Nanobody designs against an archaeal ABC transporter ATP-binding protein

The surface that the nanobody covers is built from helices, strands and loops of the target, the ATP-binding protein of an archaeal ABC transporter. It mixes aromatic and aliphatic side chains with a few charged ones. All structures here are models, and every effect on binding is a prediction drawn from them rather than a measurement.

Target sequence: MAALIDVRDIVFSYGSSTILNNVSMEAPDGQFVAVIGPSGCGKSTLLRIIAGLIKPNSGVVLYSGKEVTAPIRDMSFVFQDFALLPWLTNRENVELGLYNFDLTDDEKEAKANEMLGRMGLGGFEESYPNALSGGMKQRVGIARAIISSPRVLLMDEPFSSLDALTAESLRSEVMEMLLNKDISVNCIVMITHNVEEAVEMADRIVVLSDKPSVVKGVKEVTLKRPRNTHSRDFVRVMDEVYGMLTRKAGTA

Starting nanobody sequence: QVQLQESGGGLVQAGGSLRLSCAASGYTFGIYNIGWYRQAPGKEREFVAAILFIGPTAYADSVKGRFTISRDNAKNTVYLQMNSLKPEDTAVYYCAASDIDSPSPDYWGQGTQVTVSS

Folding the sequences together gives this model.
């Protein structure tokens, strides 16, 4: 049985500098997969290859058994630094998620306003991104990503630019939307350098090495949600993942 | 290293047309958002038009219906077709590129002068 996303033998180089060195991983439908690794490794490159934004030198990404060679409608992307266009209003930024939809301008406006309301940004629709805090900007970015009703959400360090309290609040909100089936998204691939975040949110953690990156290991996280980050079981999983990050190749 | 080079500027009579080109080297347009900006004498640089790597275009209100942005990824070139030009369109026009992760341009061209005479 093939996973929803199947990454096979990916090799990627910038010129002579190899970034990814034969990386394989799977993201099953219904799962939250986190990809972690050292700062500056190939995590972001891998996510962009999965999204169809970058073509690998060799290997393939399959989505529902079909090769991904360009961005597809079923996948949406949440960027670390929000990627909001400053000359567009917040509503207009969210409407970009409905690009290529057969909808009137009025229909796009109504859907974007509704989504902004759901994200707690009622009253900010006609404001511009520069009027928003970082947490509010990320909520606009998430709204833009989910408004197209994607099956897959790809997230590139989605909470790393936020202060701790704002990040915690947004993580809780995202998990609530997913668990309550309030949105169409059923499969997530998130890159992060934060082990606690990965253990808190993910069903599966894929651990990458330093460049040239390989898969060092995969940890299945079976803790019931909501997860208590102070429990013995949570701390044990954290220790296991941290050990995988620091383990040298070829050692037991 | 991304380098952007604008061309196609010049002197044109009001009501005329020009097509600006922005040629890029050192990257592919498939991963950048490309924009045109302009700066008239004594004024701040202002947004004119953009084309996103995923396809959507955006325009400043002052140019909607008159200007069209397009791209040719095979040539790594973005075009700005400027029709029904007005003296108010007189400015130095700059091409700019933003990585998909960046809220503002990472790279700027040198600019090309457009002068619209009455």
């Amino acid at each position: 049985m093939a996973a929803l996303i199947d990454v096979r033998d990916i090799v990627f180089s910038y010129g002579s500098s190899t970034i990814l060195n034969n990386v394989s991983m799977e993201a099953p439908d219904g799962q939250f997969v986190a990809v972690i690794g050292p700062s500056g490794c190939g995590k972001s490159t891998l996510l962009r290859i999965i999204a169809g934004l970058i073509k690998p030198n060799s290997g393939v990404v399959l989505y529902s058994g079909k090769e991904v060679t360009a961005p597809i409608r079923d996948m949406s992307f949440v960027f670390q630094d929000f990627a909001l266009l400053p000359w567009l209003t917040n509503r207009e930024n969210v409407e970009l998620g409905l690009y290529n939809f057969d909808l009137t301008d009025d229909e796009k406006e109504a859907k974007a306003n509704e989504m902004l309301g759901r994200m707690g940004l009622g009253g900010f629709e006609e404001s511009y991104p520069n009027a928003l805090s970082g947490g509010m900007k990320q909520r606009v970015g998430i709204a833009r990503a989910i408004i197209s009703s994607p099956r897959v959400l790809l997230m590139d360090e989605p909470f790393s630019s936020l202060d701790a309290l704002t990040a915690e609040s947004l993580r809780s909100e995202v998990m609530e939307m997913l668990l309550n089936k309030d949105i169409s998204v059923n499969c997530i691939v998130m890159i992060t350098h934060n082990v606690e975040e990965a253990v808190e949110m993910a069903d599966r953690i894929v651990v990458l090495s330093d460049k040239p990156s390989v898969v060092k290991g995969v940890k299945e996280v079976t803790l019931k949600r909501p997860r208590n980050t102070h429990s013995r079981d949570f701390v044990r999983v954290m220790d296991e993942v941290y050990g995988m990050l620091t383990r040298k190749a070829g050692t037991a | 290293q991304v380098q952007l080079q604008e061309s196609g500027g010049g002197l044109v009579q009001a009501g005329g047309s020009l097509r600006l080109s922005c040629a890029a080297s050192g990257y592919t347009f498939g991963i950048y958002n490309i924009g045109w900006y302009r700066q008239a004498p004594g004024k701040e640089r202002e947004f004119v038009a953009a084309i996103l790597f995923i396809g959507p275009t955006a325009y400043a209100d002052s140019v909607k219906g008159r200007f069209t942005i397009s791209r040719d990824n095979a040539k790594n070139t973005v075009y700005l077709q400027m029709n029904s030009l007005k003296p108010e369109d007189t400015a130095v026009y700059y091409c700019a590129a933003s990585d998909i992760d960046s809220p503002s341009p990472d790279y700027w061209g040198q600019g090309t002068q457009v002068t619209v005479s009455s």

Residues are numbered sequentially along each chain, not by an antibody scheme. Mutations are always in the nanobody, and each design is made from and compared with the working design, the best one so far. The starting nanobody has no reliable modeled position on the target, so its residues have no assignable contacts.

The first design carries P56T in CDR2, exchanging a rigid proline for a small polar residue. It ranks worse. Its placement is also uncertain, so no contact explains the decline.

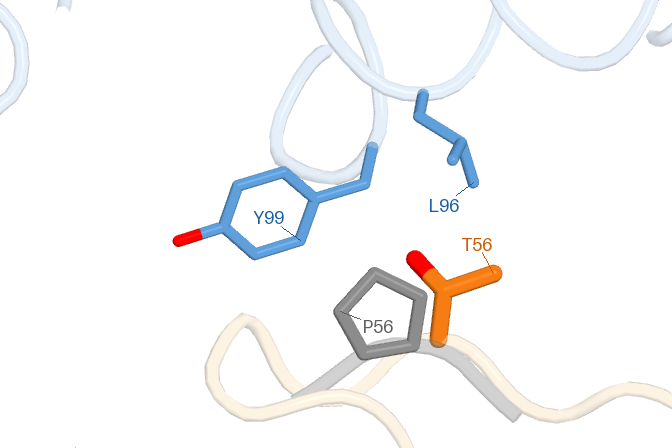
P56T near target Leu96 and Tyr99, with the old side chain in gray, the new one in orange and target residues in blue. Each close-up shows one of several predicted models, with close polar atoms joined by dashes; the discussion ignores those that don't recur across predictions.

The next design combines I31V in CDR1, A50W in CDR2, and I100V and D101H in CDR3. Predicted affinity decreases. The nanobody still finds no settled position, and the effects of the individual mutations cannot be separated.

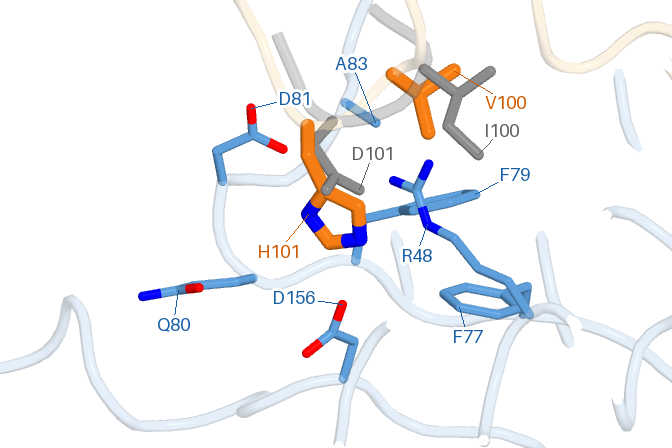
D101H and I100V, shown with target Arg48, Phe77, Phe79, Asp81 and Asp156.

L52D and G55Q put an acid in place of a leucine and an amide in place of a flexible glycine in CDR2. Computed binding goes down, again without a dependable model of the interface to show why.

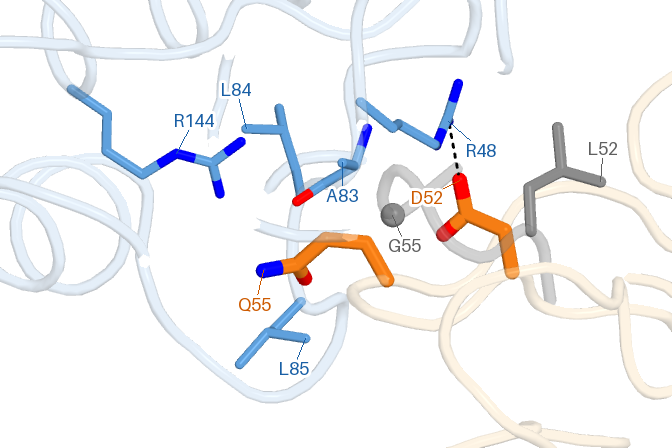
L52D and G55Q with target Arg48, Leu85 and Arg144, the old binder superimposed on the new pose.

Another design makes A50I, P56S and A58R in CDR2 together with D101S in CDR3. This combination ranks worse. The binding mode remains unresolved, and no single mutation can be blamed.

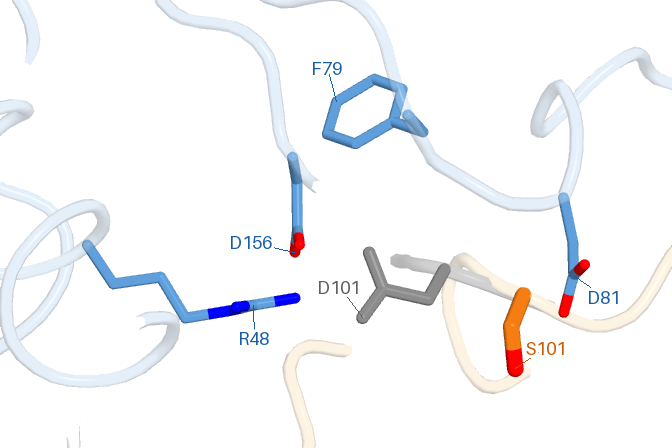
D101S with target Arg48, Phe79, Asp81 and Asp156.

D101F alone replaces the CDR3 aspartate with an aromatic ring. Predicted affinity is essentially unchanged. The model now places Phe101 against target Phe79, but this contact brings no net gain, and the starting sequence remains the working design.

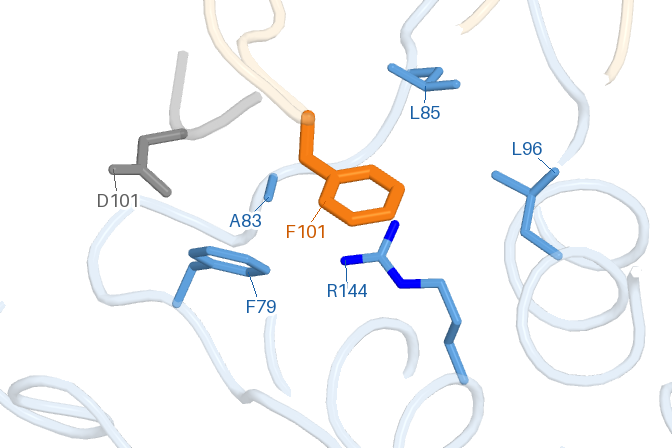
D101F with target Phe79, Ala83, Leu85, Leu96 and Arg144, the old binder superimposed on the new pose.

L52F enlarges a hydrophobic side chain in CDR2. The design ranks worse, and its position on the target is too uncertain to suggest a cause.

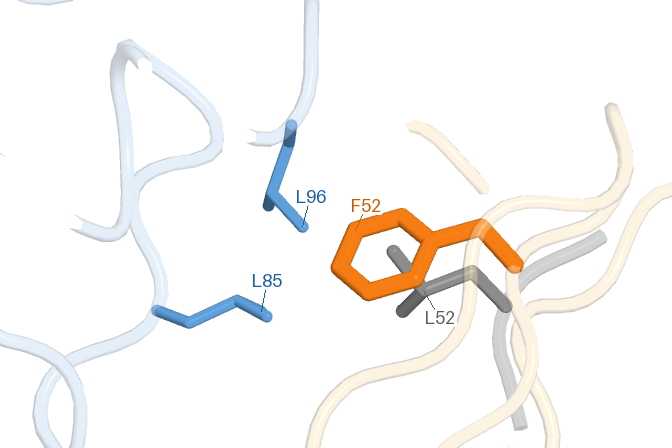
L52F with target Leu85 and Leu96.

D101S, this time by itself, exchanges the aspartate for a small, neutral residue. Computed binding goes up sharply, and this becomes the working design. The nanobody now has a defined position, with Ser101 hydrogen bonding to target Arg48 and resting against target Phe79. A small hydroxyl probably suits this partly nonpolar spot better than a carboxylate, which is costly to bury. Removing the charge seems insufficient, since phenylalanine gives no gain. The earlier combination containing D101S suggests that other mutations can cancel its benefit.

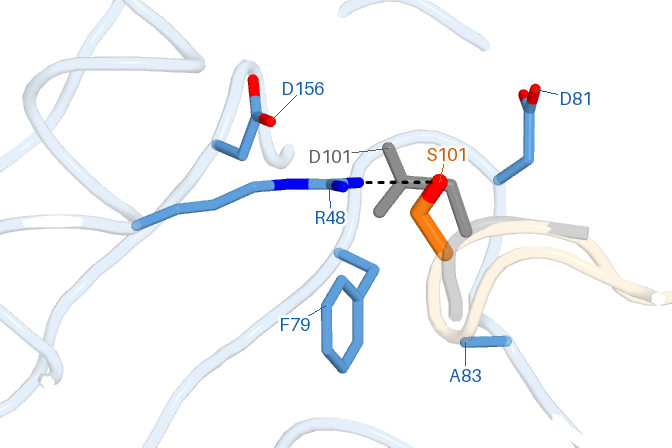
D101S with target Arg48, Phe79, Asp81, Ala83 and Asp156.

Y27K, I31Y and N33P in CDR1 are then combined with S101D. Beforehand, nanobody Tyr27 has no consistent contact, Ile31 lies against target Arg48, Leu53 and Ile54, Asn33 grazes target Leu85, and Ser101 meets target Arg48 and Phe79. The design ranks far worse and loses its defined position. The return of Asp101 could account for this, although the CDR1 mutations may contribute.

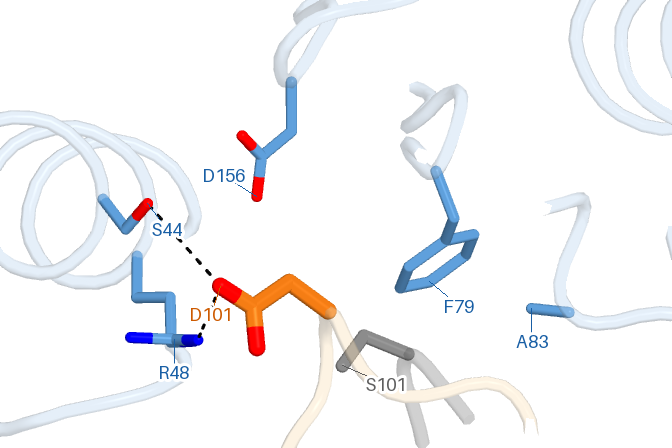
S101D with target Ser44, Arg48, Phe79, Ala83 and Asp156.

I100M changes a CDR3 isoleucine that packs against target Leu53 and Phe79. Predicted affinity decreases. Met100 keeps the same partners, but nanobody Ile31 loses touch with target Arg48 and Leu53. In this setting, the longer side chain may disturb neighboring CDR1 without adding contacts of its own.

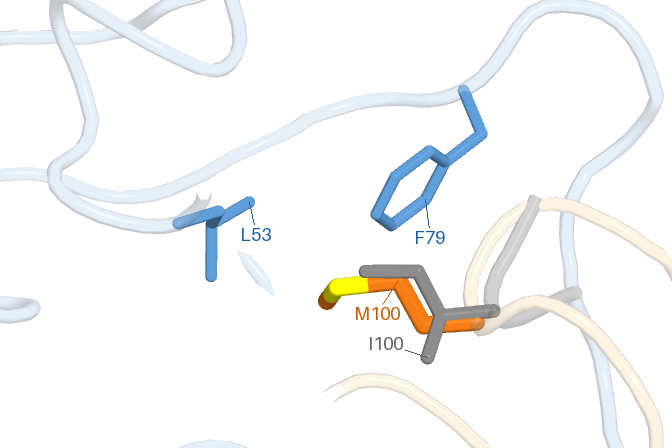
I100M with target Leu53 and Phe79.

F53Y and I54F alter adjacent CDR2 residues, of which Phe53 touches target Leu53 and Ile54 touches target Tyr99. The pair ranks better and is carried forward. Each new residue keeps its predecessor's partner, while nanobody Ile31 loses contact with target Arg48. An aromatic ring at 54 may offer target Tyr99 a broader packing surface, but neither mutation is tested alone.

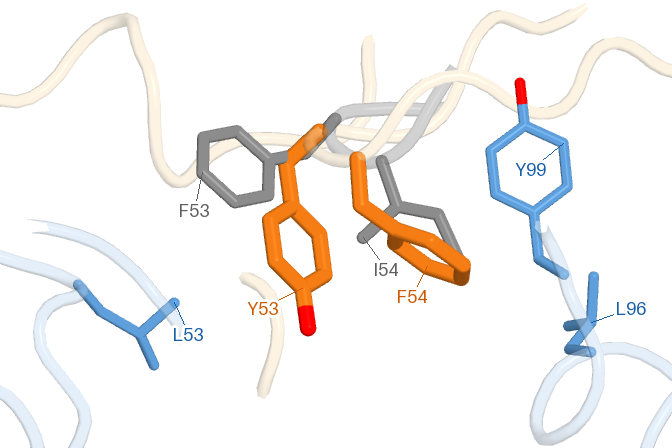
I54F and F53Y with target Leu53, Leu96 and Tyr99.

G30L adds a side chain at a CDR1 position with no regular target contact. Computed binding goes down. Leu30 only brushes target Gly52 and Leu53, which may be too little to repay the loss of glycine's backbone freedom.

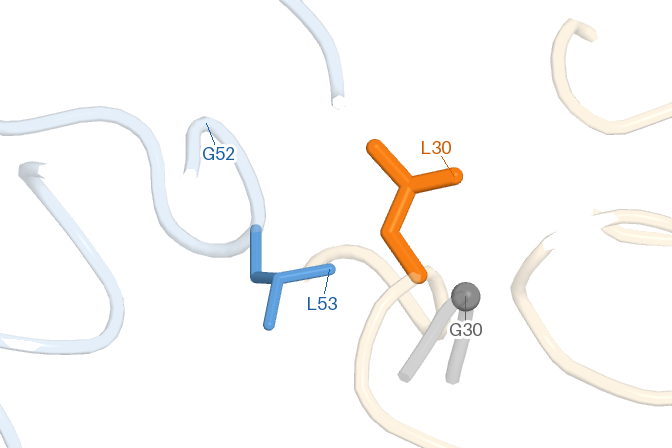
G30L with target Gly52 and Leu53.

P56A removes the proline ring that sits against target Leu96 and Tyr99. The design ranks about the same and is not kept. Ala56 retains both partners, so a methyl group appears sufficient here. Elsewhere, contacts are traded: target Trp87 meets nanobody Tyr37 instead of Ala50 and Ala58, Ala58 reaches target Leu88, and Ile100 reaches target Arg48.

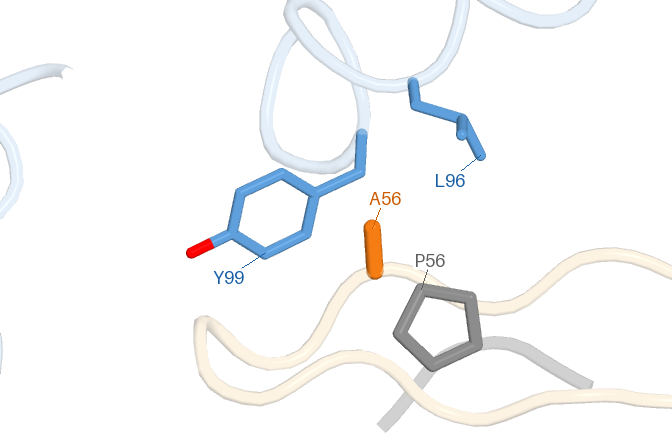
P56A with target Leu96 and Tyr99.

P56A and I100M are next joined with S102R and P103T. In the working design, Pro56 contacts target Leu96 and Tyr99, Ile100 contacts target Phe79, Ser102 has no stable partner, and Pro103 skims target Asp81, Leu84 and Pro86. Predicted affinity increases, and all four mutations enter the working design. Ala56 keeps its partners, Met100 spreads over target Arg48, Leu53, Phe77 and Phe79, and Arg102 just reaches target Ala83. Thr103 packs against target Ala83, Leu84 and Leu85 and hydrogen bonds to the Leu84 backbone.

In CDR2, Tyr53 gains target Phe79, the Phe54 backbone bonds to target Tyr99, and Ala58 gains target Leu88, while contacts from Ala50 and Ala58 to target Trp87 and from Leu52 to target Leu96 are lost. Because P56A alone is neutral and I100M alone is unfavorable in an earlier design, the gain may come from positions 102 and 103, or from a reshaped CDR3 that better accommodates methionine.

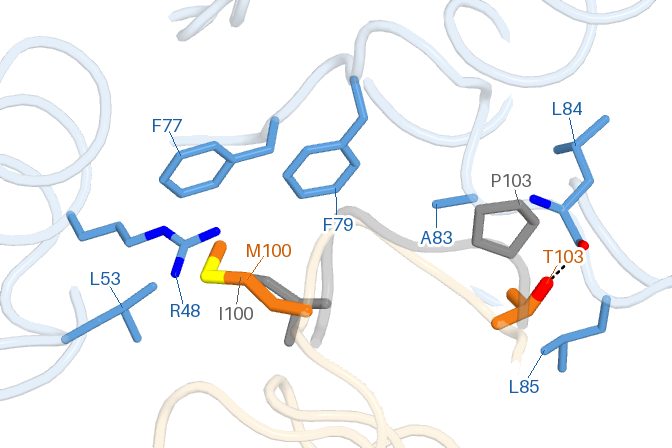
I100M and P103T with target Arg48, Leu53, Phe77, Phe79 and Ala83 to Leu85.

Y53W, M100K, S101A and T103I act on closely engaged residues. Nanobody Tyr53 and Met100 share target Leu53, Phe77 and Phe79, with Met100 also on target Arg48. Ser101 by now only packs on target Phe79, and Thr103 holds target Ala83 to Leu85. Computed binding drops steeply, and the nanobody can no longer be placed reliably. Plausible causes include a lysine charge among hydrophobic residues and near target Arg48, crowding by tryptophan, and loss of the hydroxyls at 101 and 103, but none is isolated.

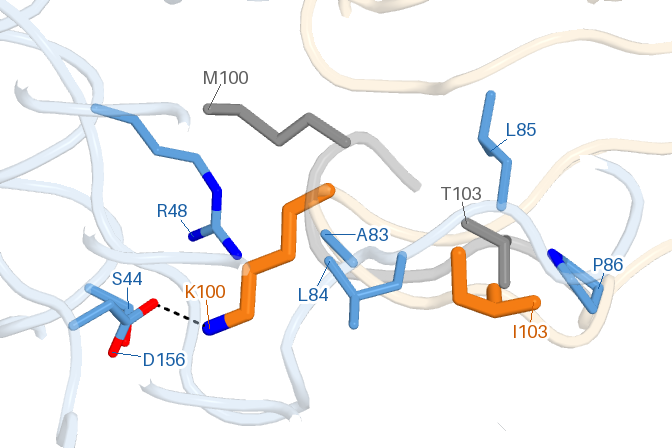
T103I and M100K with target Ser44, Arg48, Ala83 to Pro86 and Asp156.

Y27I replaces a CDR1 tyrosine that now lies against target Phe12 and Tyr14. Predicted affinity holds roughly level, and the working design stays as it is. Ile27 makes no lasting contact, and nanobody Thr103 loses its hydrogen bond to target Leu84. These interactions may therefore contribute less than their appearance suggests.

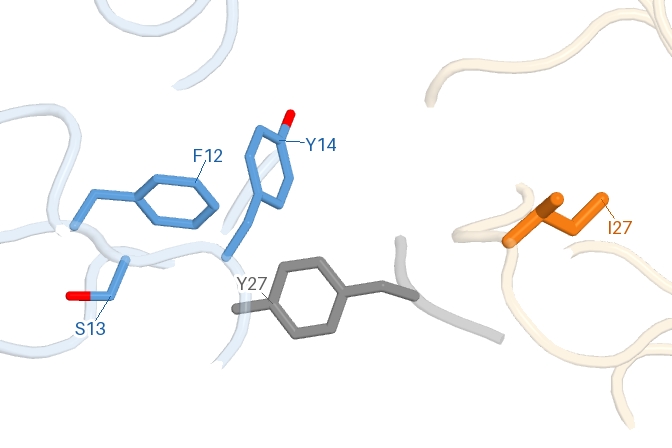
Y27I with target Phe12, Ser13 and Tyr14.

A56K introduces a long, charged side chain where alanine touches target Leu96 and Tyr99. The design ranks worse. Lys56 keeps both contacts, and the backbone hydrogen bonding to target Tyr99 moves from nanobody Phe54 to Gly55 and Lys56. Nanobody Ala50 and Leu52 regain target Trp87 and Leu96, but Tyr53 loses target Phe79 and Ala58 loses target Leu88. Lysine appears to shift CDR2, perhaps because its length and charge fit this patch less well than alanine or proline.

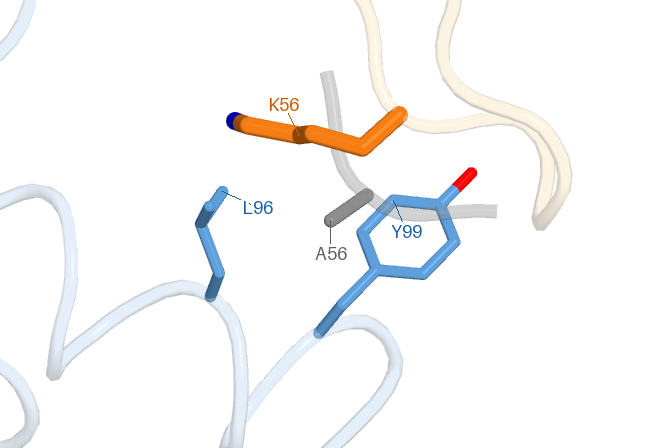
A56K with target Leu96 and Tyr99.

Y27L and I31Q in CDR1 are combined with D99W and S101W in CDR3. Beforehand, Tyr27 contacts target Phe12 and Tyr14, Ile31 contacts target Leu53 and Ile54, Asp99 forms a salt bridge with target Arg48, and Ser101 touches target Phe79. Predicted affinity decreases greatly. Leu27, Gln31 and Trp99 all lack steady partners, whereas Trp101 reaches target Phe79, Ala83, Leu85, Leu96 and Arg144. Nanobody Tyr53 loses target Leu53 and Phe79, and Phe54 loses target Leu96. New contacts from Ala50, Leu52 and the Ala56 backbone do not compensate. The lost salt bridge, weaker CDR1 packing and displacement of CDR2 by Trp101 are all possible causes.

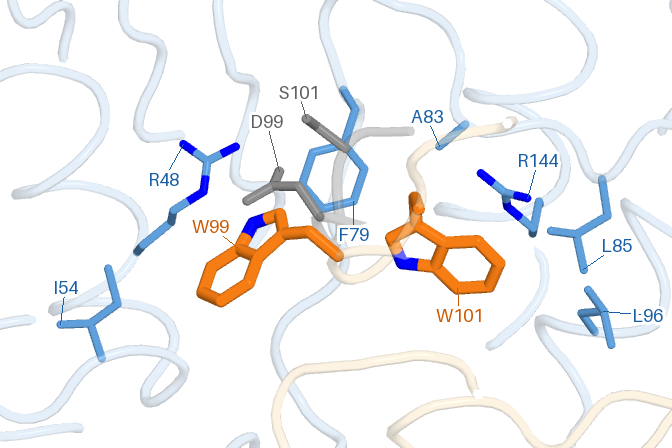
S101W and D99W with target Arg48, Ile54, Phe79, Leu85, Leu96 and Arg144.

The best design overall carries F53Y, I54F, P56A, I100M, D101S, S102R and P103T. It ranks far better than the start, and its interface is modeled with confidence.

Final nanobody sequence: QVQLQESGGGLVQAGGSLRLSCAASGYTFGIYNIGWYRQAPGKEREFVAAILYFGATAYADSVKGRFTISRDNAKNTVYLQMNSLKPEDTAVYYCAASDMSRTSPDYWGQGTQVTVSS

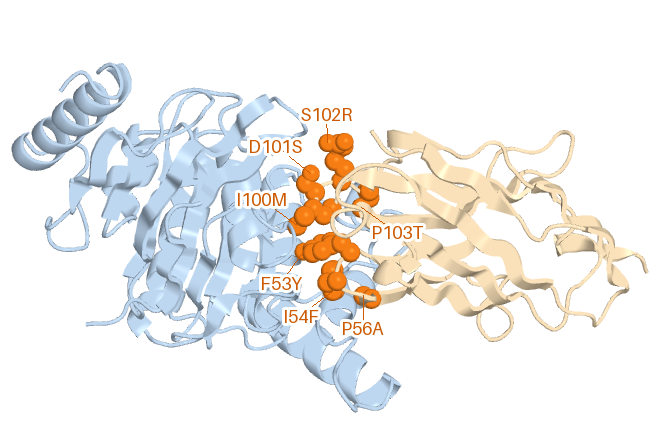
The final complex, with the target in pale blue, the binder in pale orange and side chains that differ from the start as orange spheres.

The predictions favor a binder that covers target Leu53, Phe77 and Phe79 with hydrophobic side chains, here nanobody Tyr53 and Met100, although methionine is retained only as part of a combination. The clearest single preference is for a small, neutral, polar residue at nanobody position 101, beside target Phe79. The favored design also pairs target Arg48 with Asp99, covers target Leu53 and Ile54 with Ile31, and meets target Ala83 to Leu85 with Thr103. Target Leu96 and Tyr99 take an aromatic residue at 54 and a compact one at 56. Nanobody Phe47, Leu52 and Ala58 add nonpolar packing on target Trp87, Leu85 and Leu88, respectively, while the aromatic contact from position 27 appears dispensable.

The predictions disfavor aspartate at nanobody position 101, lysine at 56 and leucine at 30, and they show no benefit from a large aromatic residue at 101. Lysine at 100 and removal of Asp99 also warrant caution, though each is seen only alongside other mutations.